# Notebook: a minibinder against a STAS domain-containing protein

The target is a STAS domain-containing protein from an Acidobacteriota bacterium, possibly one domain of it.

Target sequence: MGQTTLRISVQEEPKLITLKLEGRLAGASTTELDRAWRSLVPALGSRLLCVDLCDVTYMDAAGMQLLAEIHRKTNADLVADTPLTKYFAEEARRSSWKGKKQGG

The binder is an 82-residue minibinder, and it begins as this sequence.

Starting design: MKKREKEKKRFKEIFEEDGGTIYVKIENDNLTFEFSAENAKFFSKLIEKFIKFIRAFRNPGVNPKERRELIMKLIEDFRKKK

The predicted pose of the binder on its target:
């Protein structure tokens, strides 16, 4: 079974937008999510953003950087419920902590 | 063959375009929009349409009837191009 692309689901509610990611946040999928969320941010208004990572199976360094930037810029909640996805969420939170674009 | 599909104001549509799939579901004023990332430029176009929709949908003073109209326009927009 090869790696599938990233599935992105957007659920809009009066006070919340949820981005659900399923599959691989890597390669071209990272580029597309980057373009999409940057366009989405100005349209959020006063809504909260939630990024649901529960079905993410893999994330490369670019994906991690992107997730960190989303969290930093939008204060998005990062939802995760397995050891793997909790690791992704925590690493993204750590990478966003000062906006120092260091490799660490 | 459909089950009790009218119980919760549901609309669901799936579009296949350029090696990707678009899934749009509307349920009780909640909108779910899904797409695959096999076509990078396709994502860019879809996001633009979605953003224009969100801005109109969030406009203060939109009533439930207008909200439904905006949802129908979004669906028509995806059907025409994609």
């Amino acid at each position: 079974m090869g790696q599938t692309t990233l599935r992105i689901s957007v659920q809009e509610e009066p006070k919340l937008i949820t981005l659900k990611l399923e599959g691989r946040l890597a390669g071209a999928s990272t580029t597309e999510l980057d373009r999409a969320w940057r366009s989405l941010v100005p349209a959020l208004g006063s809504r909260l953003l939630c990024v649901d990572l529960c079905d993410v199976t893999y994330m490369d360094a670019a994906g991690m950087q992107l997730l960190a930037e989303i969290h930093r810029k939008t204060n998005a909640d990062l939802v995760a419920d397995t050891p793997l996805t909790k690791y992704f969420a925590e690493e993204a939170r750590r990478s966003s902590w000062k906006g120092k674009k260091q490799g660490g | 063959m459909k089950k009790r599909e009218k119980e919760k104001k549901r609309f669901k549509e799936i579009f296949e375009e350029d090696g990707g799939t678009i899934y749009v579901k509307i349920e009780n004023d909640n909108l779910t929009f899904e797409f695959s990332a096999e076509n990078a430029k396709f994502f860019s176009k879809l996001i633009e349409k979605f953003i224009k929709f969100i801005r109109a949908f969030r406009n203060p003073g939109v009533n439930p009837k207008e909200r439904r109209e905006l949802i129908m326009k979004l669906i028509e927009d995806f059907r025409k191009k994609k």

Helix 2 of the binder supplies the firm contacts. Along it, A40 rests against target E32, I47 against A36, F50 against V10, and I51 against S39, L40 and A43. Further on, I54 meets E12, while R58 forms a salt bridge with E12 and touches P14 and R47, though R47 carries the same charge. Strand 3 of the binder runs near the target strand from R7 to E12, but its contacts there are slight.

Structures and binding outcomes alike are computed from modelled interfaces; none is measured. Each design alters the current lead and replaces it only if predicted to bind better; otherwise all its substitutions are dropped.

## Helix 2 against the target's helix

As a variant of the current lead, the design with A40->K, I51->Y and R55->V is predicted to be a weaker binder of the target. The lead stays. A40 sits on target E32, I51 covers S39, L40 and A43, and R55 only grazes P42 and A43. The model gives no dependable new contacts. K40 could attract E32, so charge there does not explain the drop; the larger, more polar Y51 may suit its greasy surroundings less well.

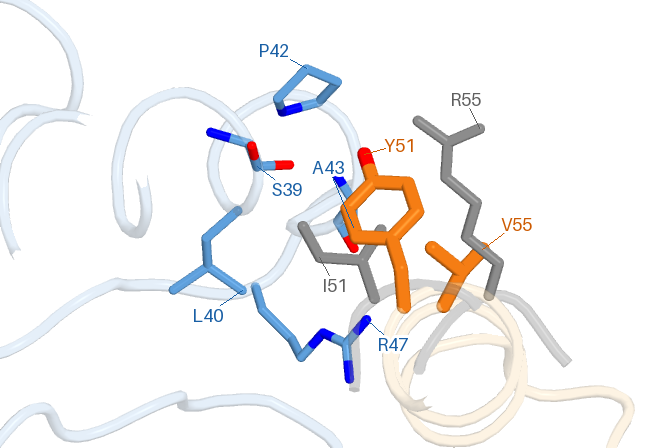
I51->Y and R55->V laid onto the earlier pose, near target S39, L40, P42, A43 and R47; old side chains are gray, new ones orange and target residues blue. The close-ups each come from a single predicted structure, whose polar contacts are dashed; the text follows the consensus of the predictions, so the two can differ.

Binder with F35->W, F43->H and I47->K: a weaker predicted hit than the current lead, which is kept. F35 lightly touches target I8, F43 has no lasting contact, and I47 rests on A36. The new arrangement is too uncertain to read. A likely contributor is K47, which puts a charge where a greasy side chain met a small alanine.

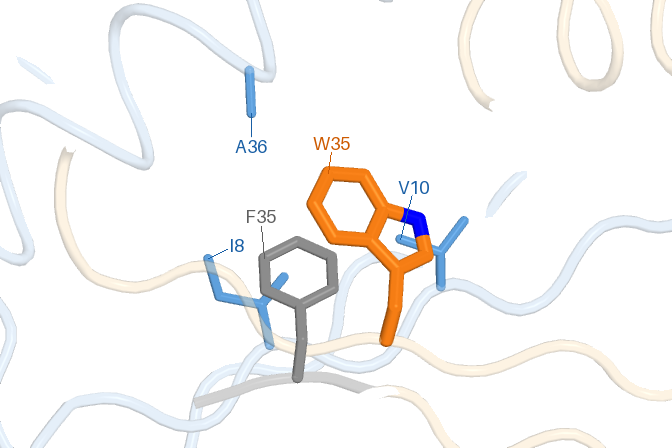
F35->W laid onto the earlier pose, with target I8, V10 and A36.

Regarding the target, the variant with S44->R, I47->T and I51->L is predicted to be a worse binder than the current lead, so none of the three is kept. S44 brushes target E32 and R35, I47 covers A36, and I51 covers S39, L40 and A43. The replacement contacts cannot be trusted. T47 is more polar than isoleucine, which may weaken the contact with A36; L51 stays greasy, so polarity is no argument against it.

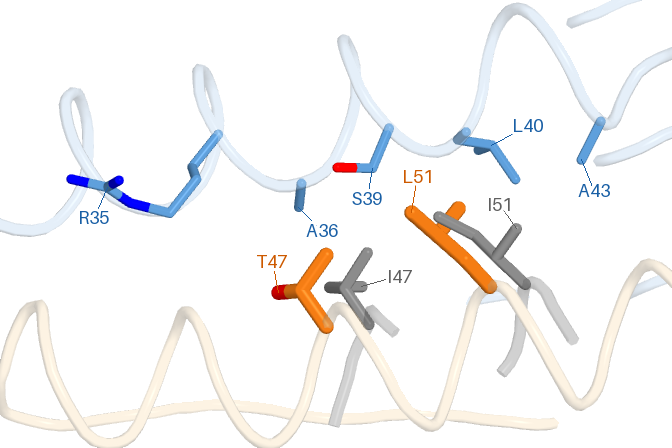
I51->L and I47->T laid onto the earlier pose, with target R35, A36, S39, L40 and A43.

When you put I47->K, I54->T and R58->Y into the binder, predicted affinity for the target falls, and the lead is unchanged. In the lead these residues meet target A36, E12, and E12 with P14 and R47, respectively. The variant's own contacts remain unresolved. Y58 cannot keep the salt bridge to E12, and K47 and T54 both replace greasy side chains; any of these losses may matter.

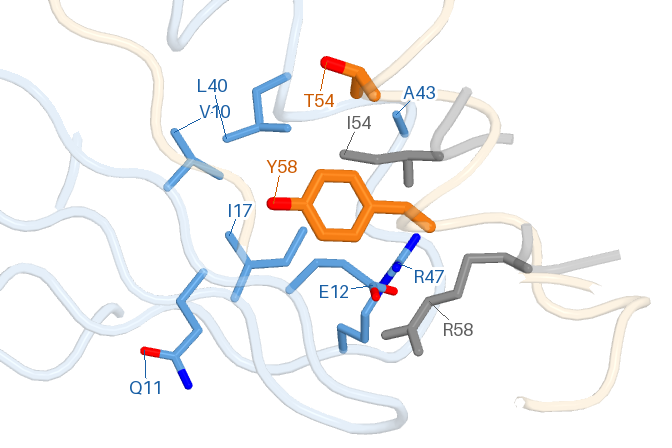
R58->Y and I54->T laid onto the earlier pose, with target V10, E12, A43, R47 and neighbors.

## Strand 3 and the start of helix 2

D29->K, L31->V and F33->L together appear to impair predicted binding to the target, and the lead stands. D29 has no lasting contact, while L31 and F33 only skim target E12 and V10. The model does not settle where the new side chains go. With so little contact beforehand, the contacts do not explain the result.

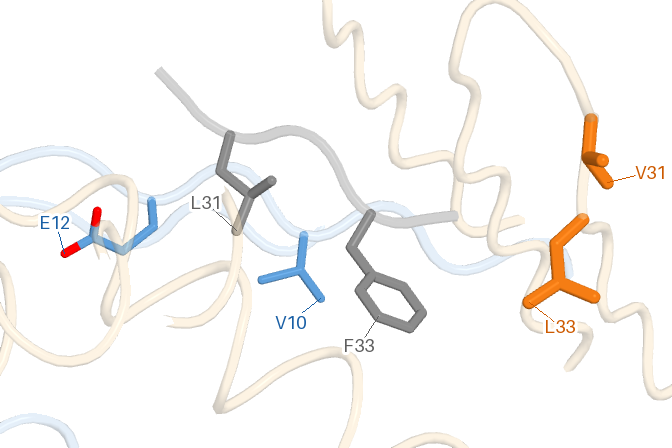
L31->V and F33->L laid onto the earlier pose, with target V10 and E12.

As a variant of the current lead, the design with T32->V, F43->H and F50->M is predicted to be a weaker binder of the target. It is set aside. T32 just reaches target Q11, F43 makes no lasting contact, and F50 covers V10. New contacts cannot be assigned. M50 is still greasy but lacks the aromatic ring, perhaps covering V10 less well.

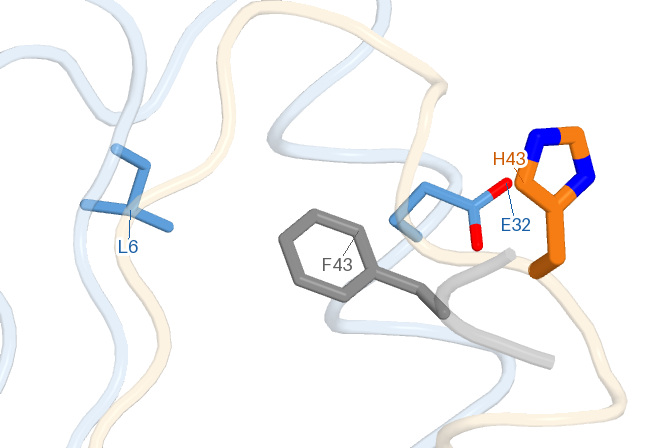
F43->H laid onto the earlier pose, with target L6 and E32.

Binder with E38->D, S44->T and I54->V: a weaker predicted hit than the current lead, which carries on unaltered. E38 lightly touches target T5, S44 brushes E32 and R35, and I54 meets E12. No replacement contact is clear. All three changes are mild in character; the shorter V54 may fill its place less fully, but the set does not isolate it.

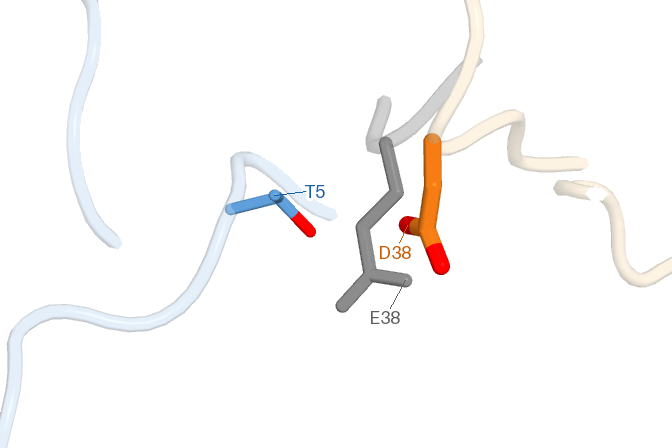
E38->D laid onto the earlier pose, with target T5.

Regarding the target, the variant with L31->M, E38->K and R58->N is predicted to be a worse binder than the current lead, and R58 stays. L31 and E38 have only slight contacts, with target E12 and T5. R58 has the salt bridge to E12 and contacts with P14 and R47. The variant's interface is not reliable enough to compare, but N58 has no charge to offer E12, a plausible cost.

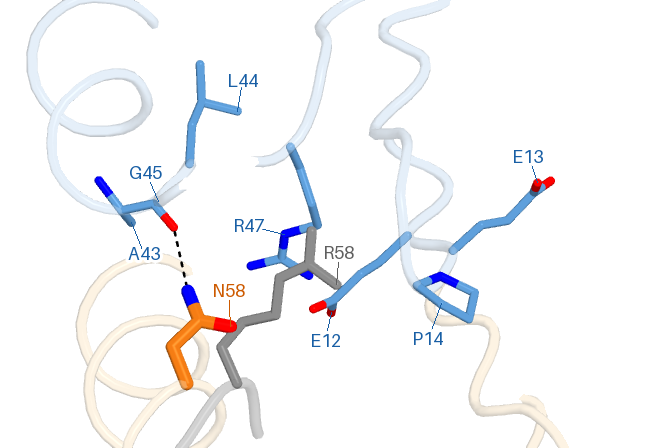
R58->N, with target E12, P14, A43, R47 and neighbors.

When you put A40->R, F43->K and I54->Y into the binder, predicted affinity for the target falls; the lead is retained. A40 rests on target E32, I54 meets E12, and F43 has no lasting contact. Where the new side chains settle is unclear. R40 has the right charge for E32, so bulk at this small position is a likelier problem than charge.

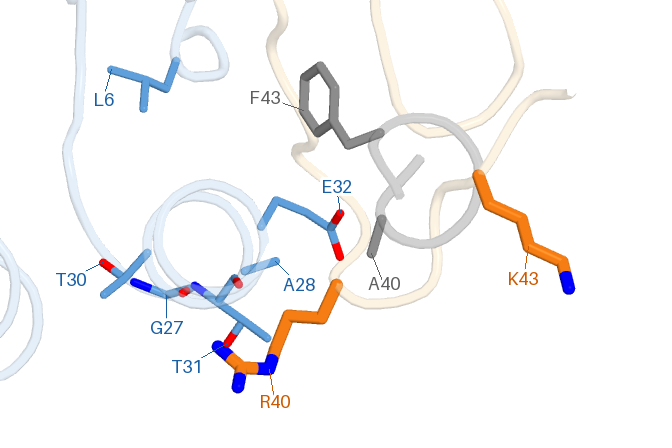
A40->R and F43->K laid onto the earlier pose, with target L6, E32 and neighbors.

F43->N, S44->Y and I51->Y together appear to impair predicted binding to the target, so the lead keeps all three original residues. F43 has no lasting contact, S44 grazes target E32 and R35, and I51 covers S39, L40 and A43. The resulting contacts are undefined. As the only one of the three with firm contacts, I51 is a reasonable suspect: tyrosine is bulkier and more polar.

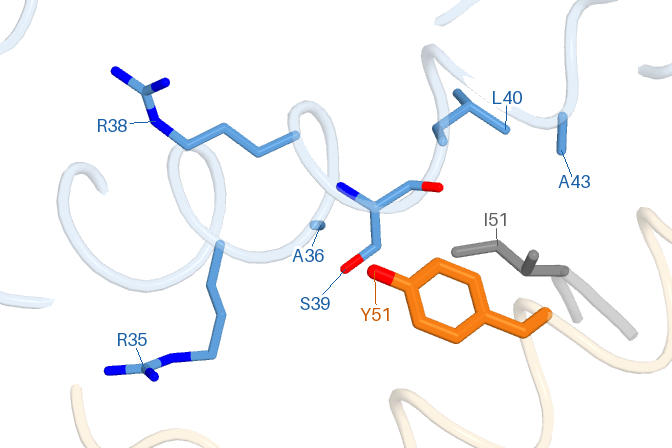
I51->Y laid onto the earlier pose, with target A36, S39, L40, A43 and neighbors.

As a variant of the current lead, the design with E34->K, E38->Q and A40->G is predicted to be about as effective a binder of the target. It does not replace the lead. K34 now rests on target S9, which E34 barely reaches. Q38 trades a light touch on T5 for one on E32, while G40 loses the firm contact with E32. Elsewhere, I47 gains S39 and R58 loses R47. These gains and losses may roughly cancel.

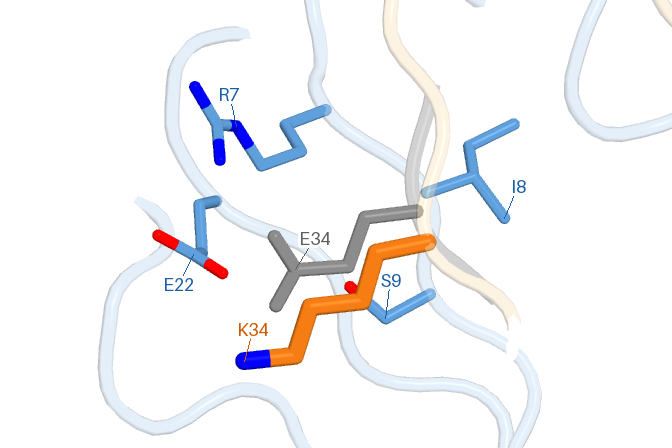
E34->K, with target R7, I8, S9 and E22.

## The strand edge and the end of helix 2

Binder with N30->S, F33->L and E34->S: a far stronger predicted hit than the current lead. All three are carried forward. S30 gains an H-bond to target Q11, and S34 gains H-bonds to R7 and S9 while resting on S9. L33 forms a backbone-to-backbone H-bond with V10, and the binder's G20 adds a backbone H-bond to R7. R58 loses R47. Small, polar serines probably suit this polar edge, though no substitution is tested alone.

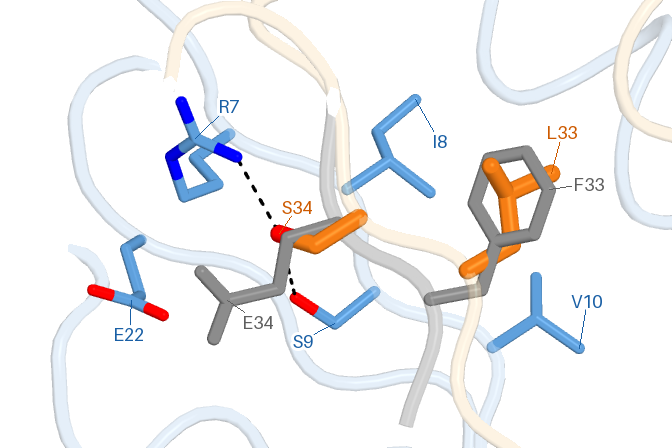
E34->S and F33->L, with target R7, S9, V10 and neighbors.

Regarding the target, the variant with I22->A, F57->I and E76->A is predicted to be a better binder than the current lead, and it becomes the new one. I57 now rests on target E12, which F57 does not; positions 22 and 76 have no lasting contact before or after. T21 gains an H-bond to R7, A37 meets I8, and I54 meets A43. In exchange, G20 loses its H-bond to R7, I47 loses A36 and I51 loses A43. The smaller I57 may fit better beside E12, but the gain belongs to the set.

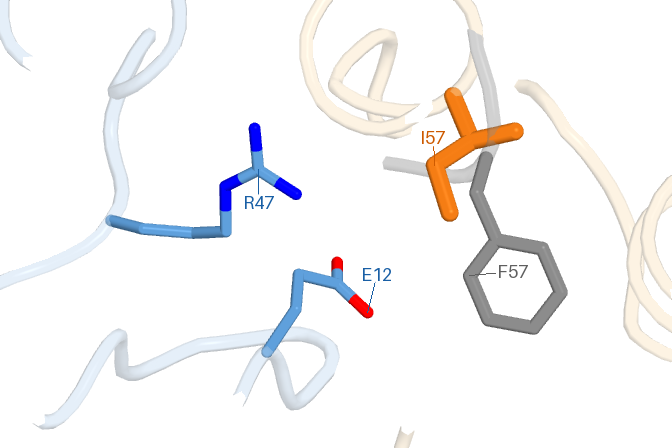
F57->I, with the old binder laid onto the new pose, beside target E12 and R47.

## R7, E12 and R47 in the fuller interface

When you put K8->A, S36->D and A37->V into the binder, predicted affinity for the target falls sharply, and the lead stays. D36 forms a salt bridge with target R7, but T21 and S34 lose their H-bonds to that same arginine. V37 keeps A37's contacts with L6, I8, S29 and E32, including the backbone H-bond with L6. Position 8 touches nothing in either version. The new acid may draw R7 away from its other partners.

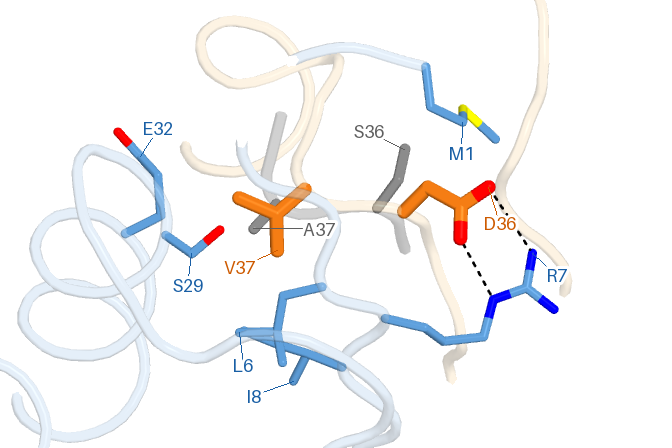
A37->V and S36->D, with target L6, R7, I8, E32 and neighbors.

L31->F, K41->G and R58->F together appear to impair predicted binding to the target severely; the lead is untouched. F31 keeps the backbone H-bond with target E12, and G41 just touches E32. F58 shifts onto E12, giving up R58's contacts with A43 and G45. A37 also loses I8, and I54 loses both A43 and its backbone H-bond to R47. An aromatic ring may be a poor stand-in for the long, charged arginine.

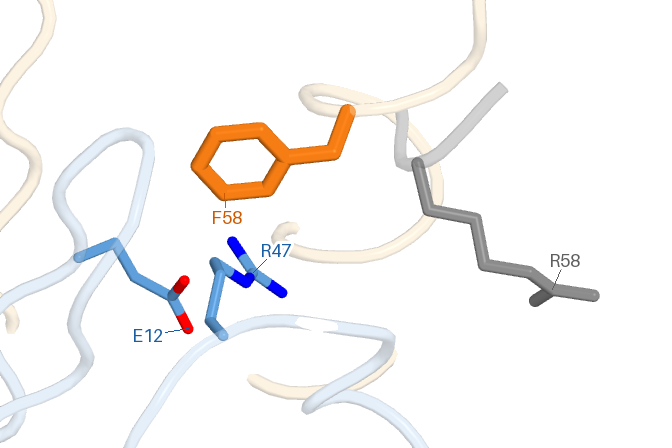
R58->F, with the old binder laid onto the new pose, beside target E12 and R47.

As a variant of the current lead, the design with D29->K, F35->M and R55->T is predicted to be a far weaker binder of the target. It is dropped. M35 keeps the backbone H-bond with target I8 but not F35's side-chain contact. T55 loses A43, and K29 only skims E12, E13 and P14. The H-bonds from T21 to R7 and from S30 to Q11 also go. F43 gains I8 and A36, and I47 gains V10, evidently without compensating. Losing the aromatic ring at 35 may contribute.

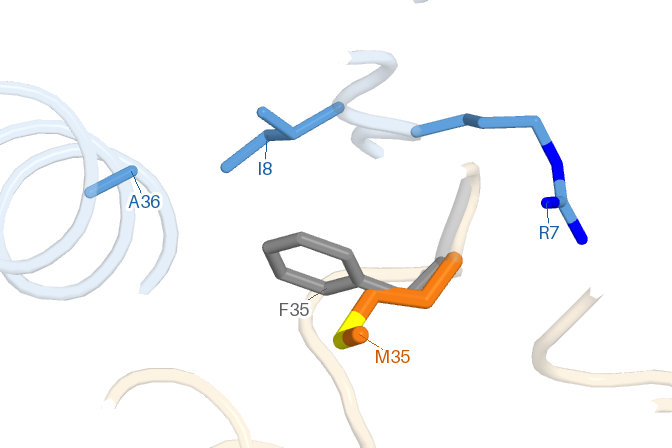
F35->M, with target R7, I8 and A36.

Binder with F35->I, I54->R and R58->E: a far weaker predicted hit than the current lead, which remains in place. In the lead, F35 rests on target I8, I54 meets E12 and A43 and has a backbone H-bond to R47, and R58 lies on A43 and G45. What replaces these contacts cannot be said with confidence. R54 brings a positive charge near R47, where repulsion is a reasonable guess.

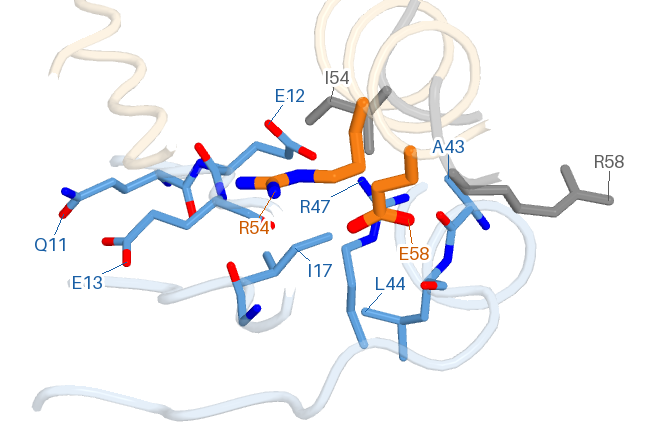
I54->R and R58->E laid onto the earlier pose, with target E12, A43, R47 and neighbors.

## The final design

The best design overall carries N30->S, F33->L, E34->S, I22->A, F57->I and E76->A. It is predicted to bind far better than the starting design.

Final design: MKKREKEKKRFKEIFEEDGGTAYVKIENDSLTLSFSAENAKFFSKLIEKFIKFIRAIRNPGVNPKERRELIMKLIADFRKKK

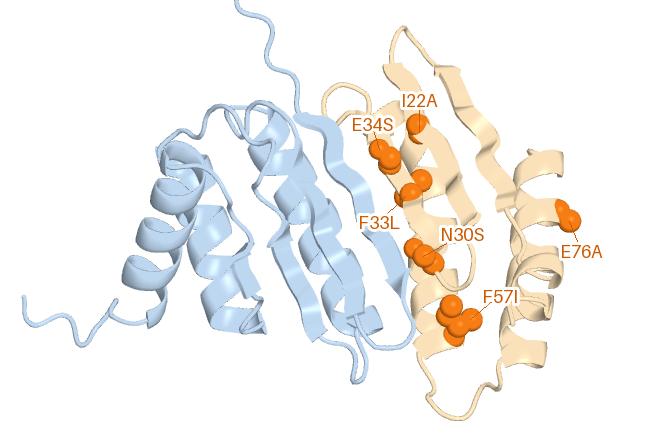
The whole final complex, with the target pale blue, the binder pale orange and the side chains that differ from the start as orange spheres.

## What this target wants from a binder

The predictions favor two surfaces working together. Along strand 3, backbone H-bonds from L31, L33, F35 and A37 pair with target E12, V10, I8 and L6. Small polar side chains suit the positions between: S30 for Q11, and S34 for R7 and S9. At 34, lysine merely holds level while serine appears in the large gain, though alongside other changes. F35 looks best left aromatic and unchanged, since W, M and I all appear in weaker designs.

Along helix 2, the predictions favor greasy side chains at I47, F50, I51 and I54, facing the target from V10 and E12 across to A43. Polar or charged replacements there appear only in weaker designs, but so do the mild changes I51->L and I54->V, so shape may matter too. A40 seems to need a small residue: glycine roughly holds, while lysine and arginine accompany losses. R58 is worth keeping, as Y, N, F and E all accompany losses. In the final model, R67 of helix 3 supplies the salt bridge to E12.

The predictions also advise against an acid at 36, which may compete for R7, and against a lysine at 29, present in two weaker designs. Because substitutions always come in threes, each of these lessons is a lead to test singly, not a settled rule.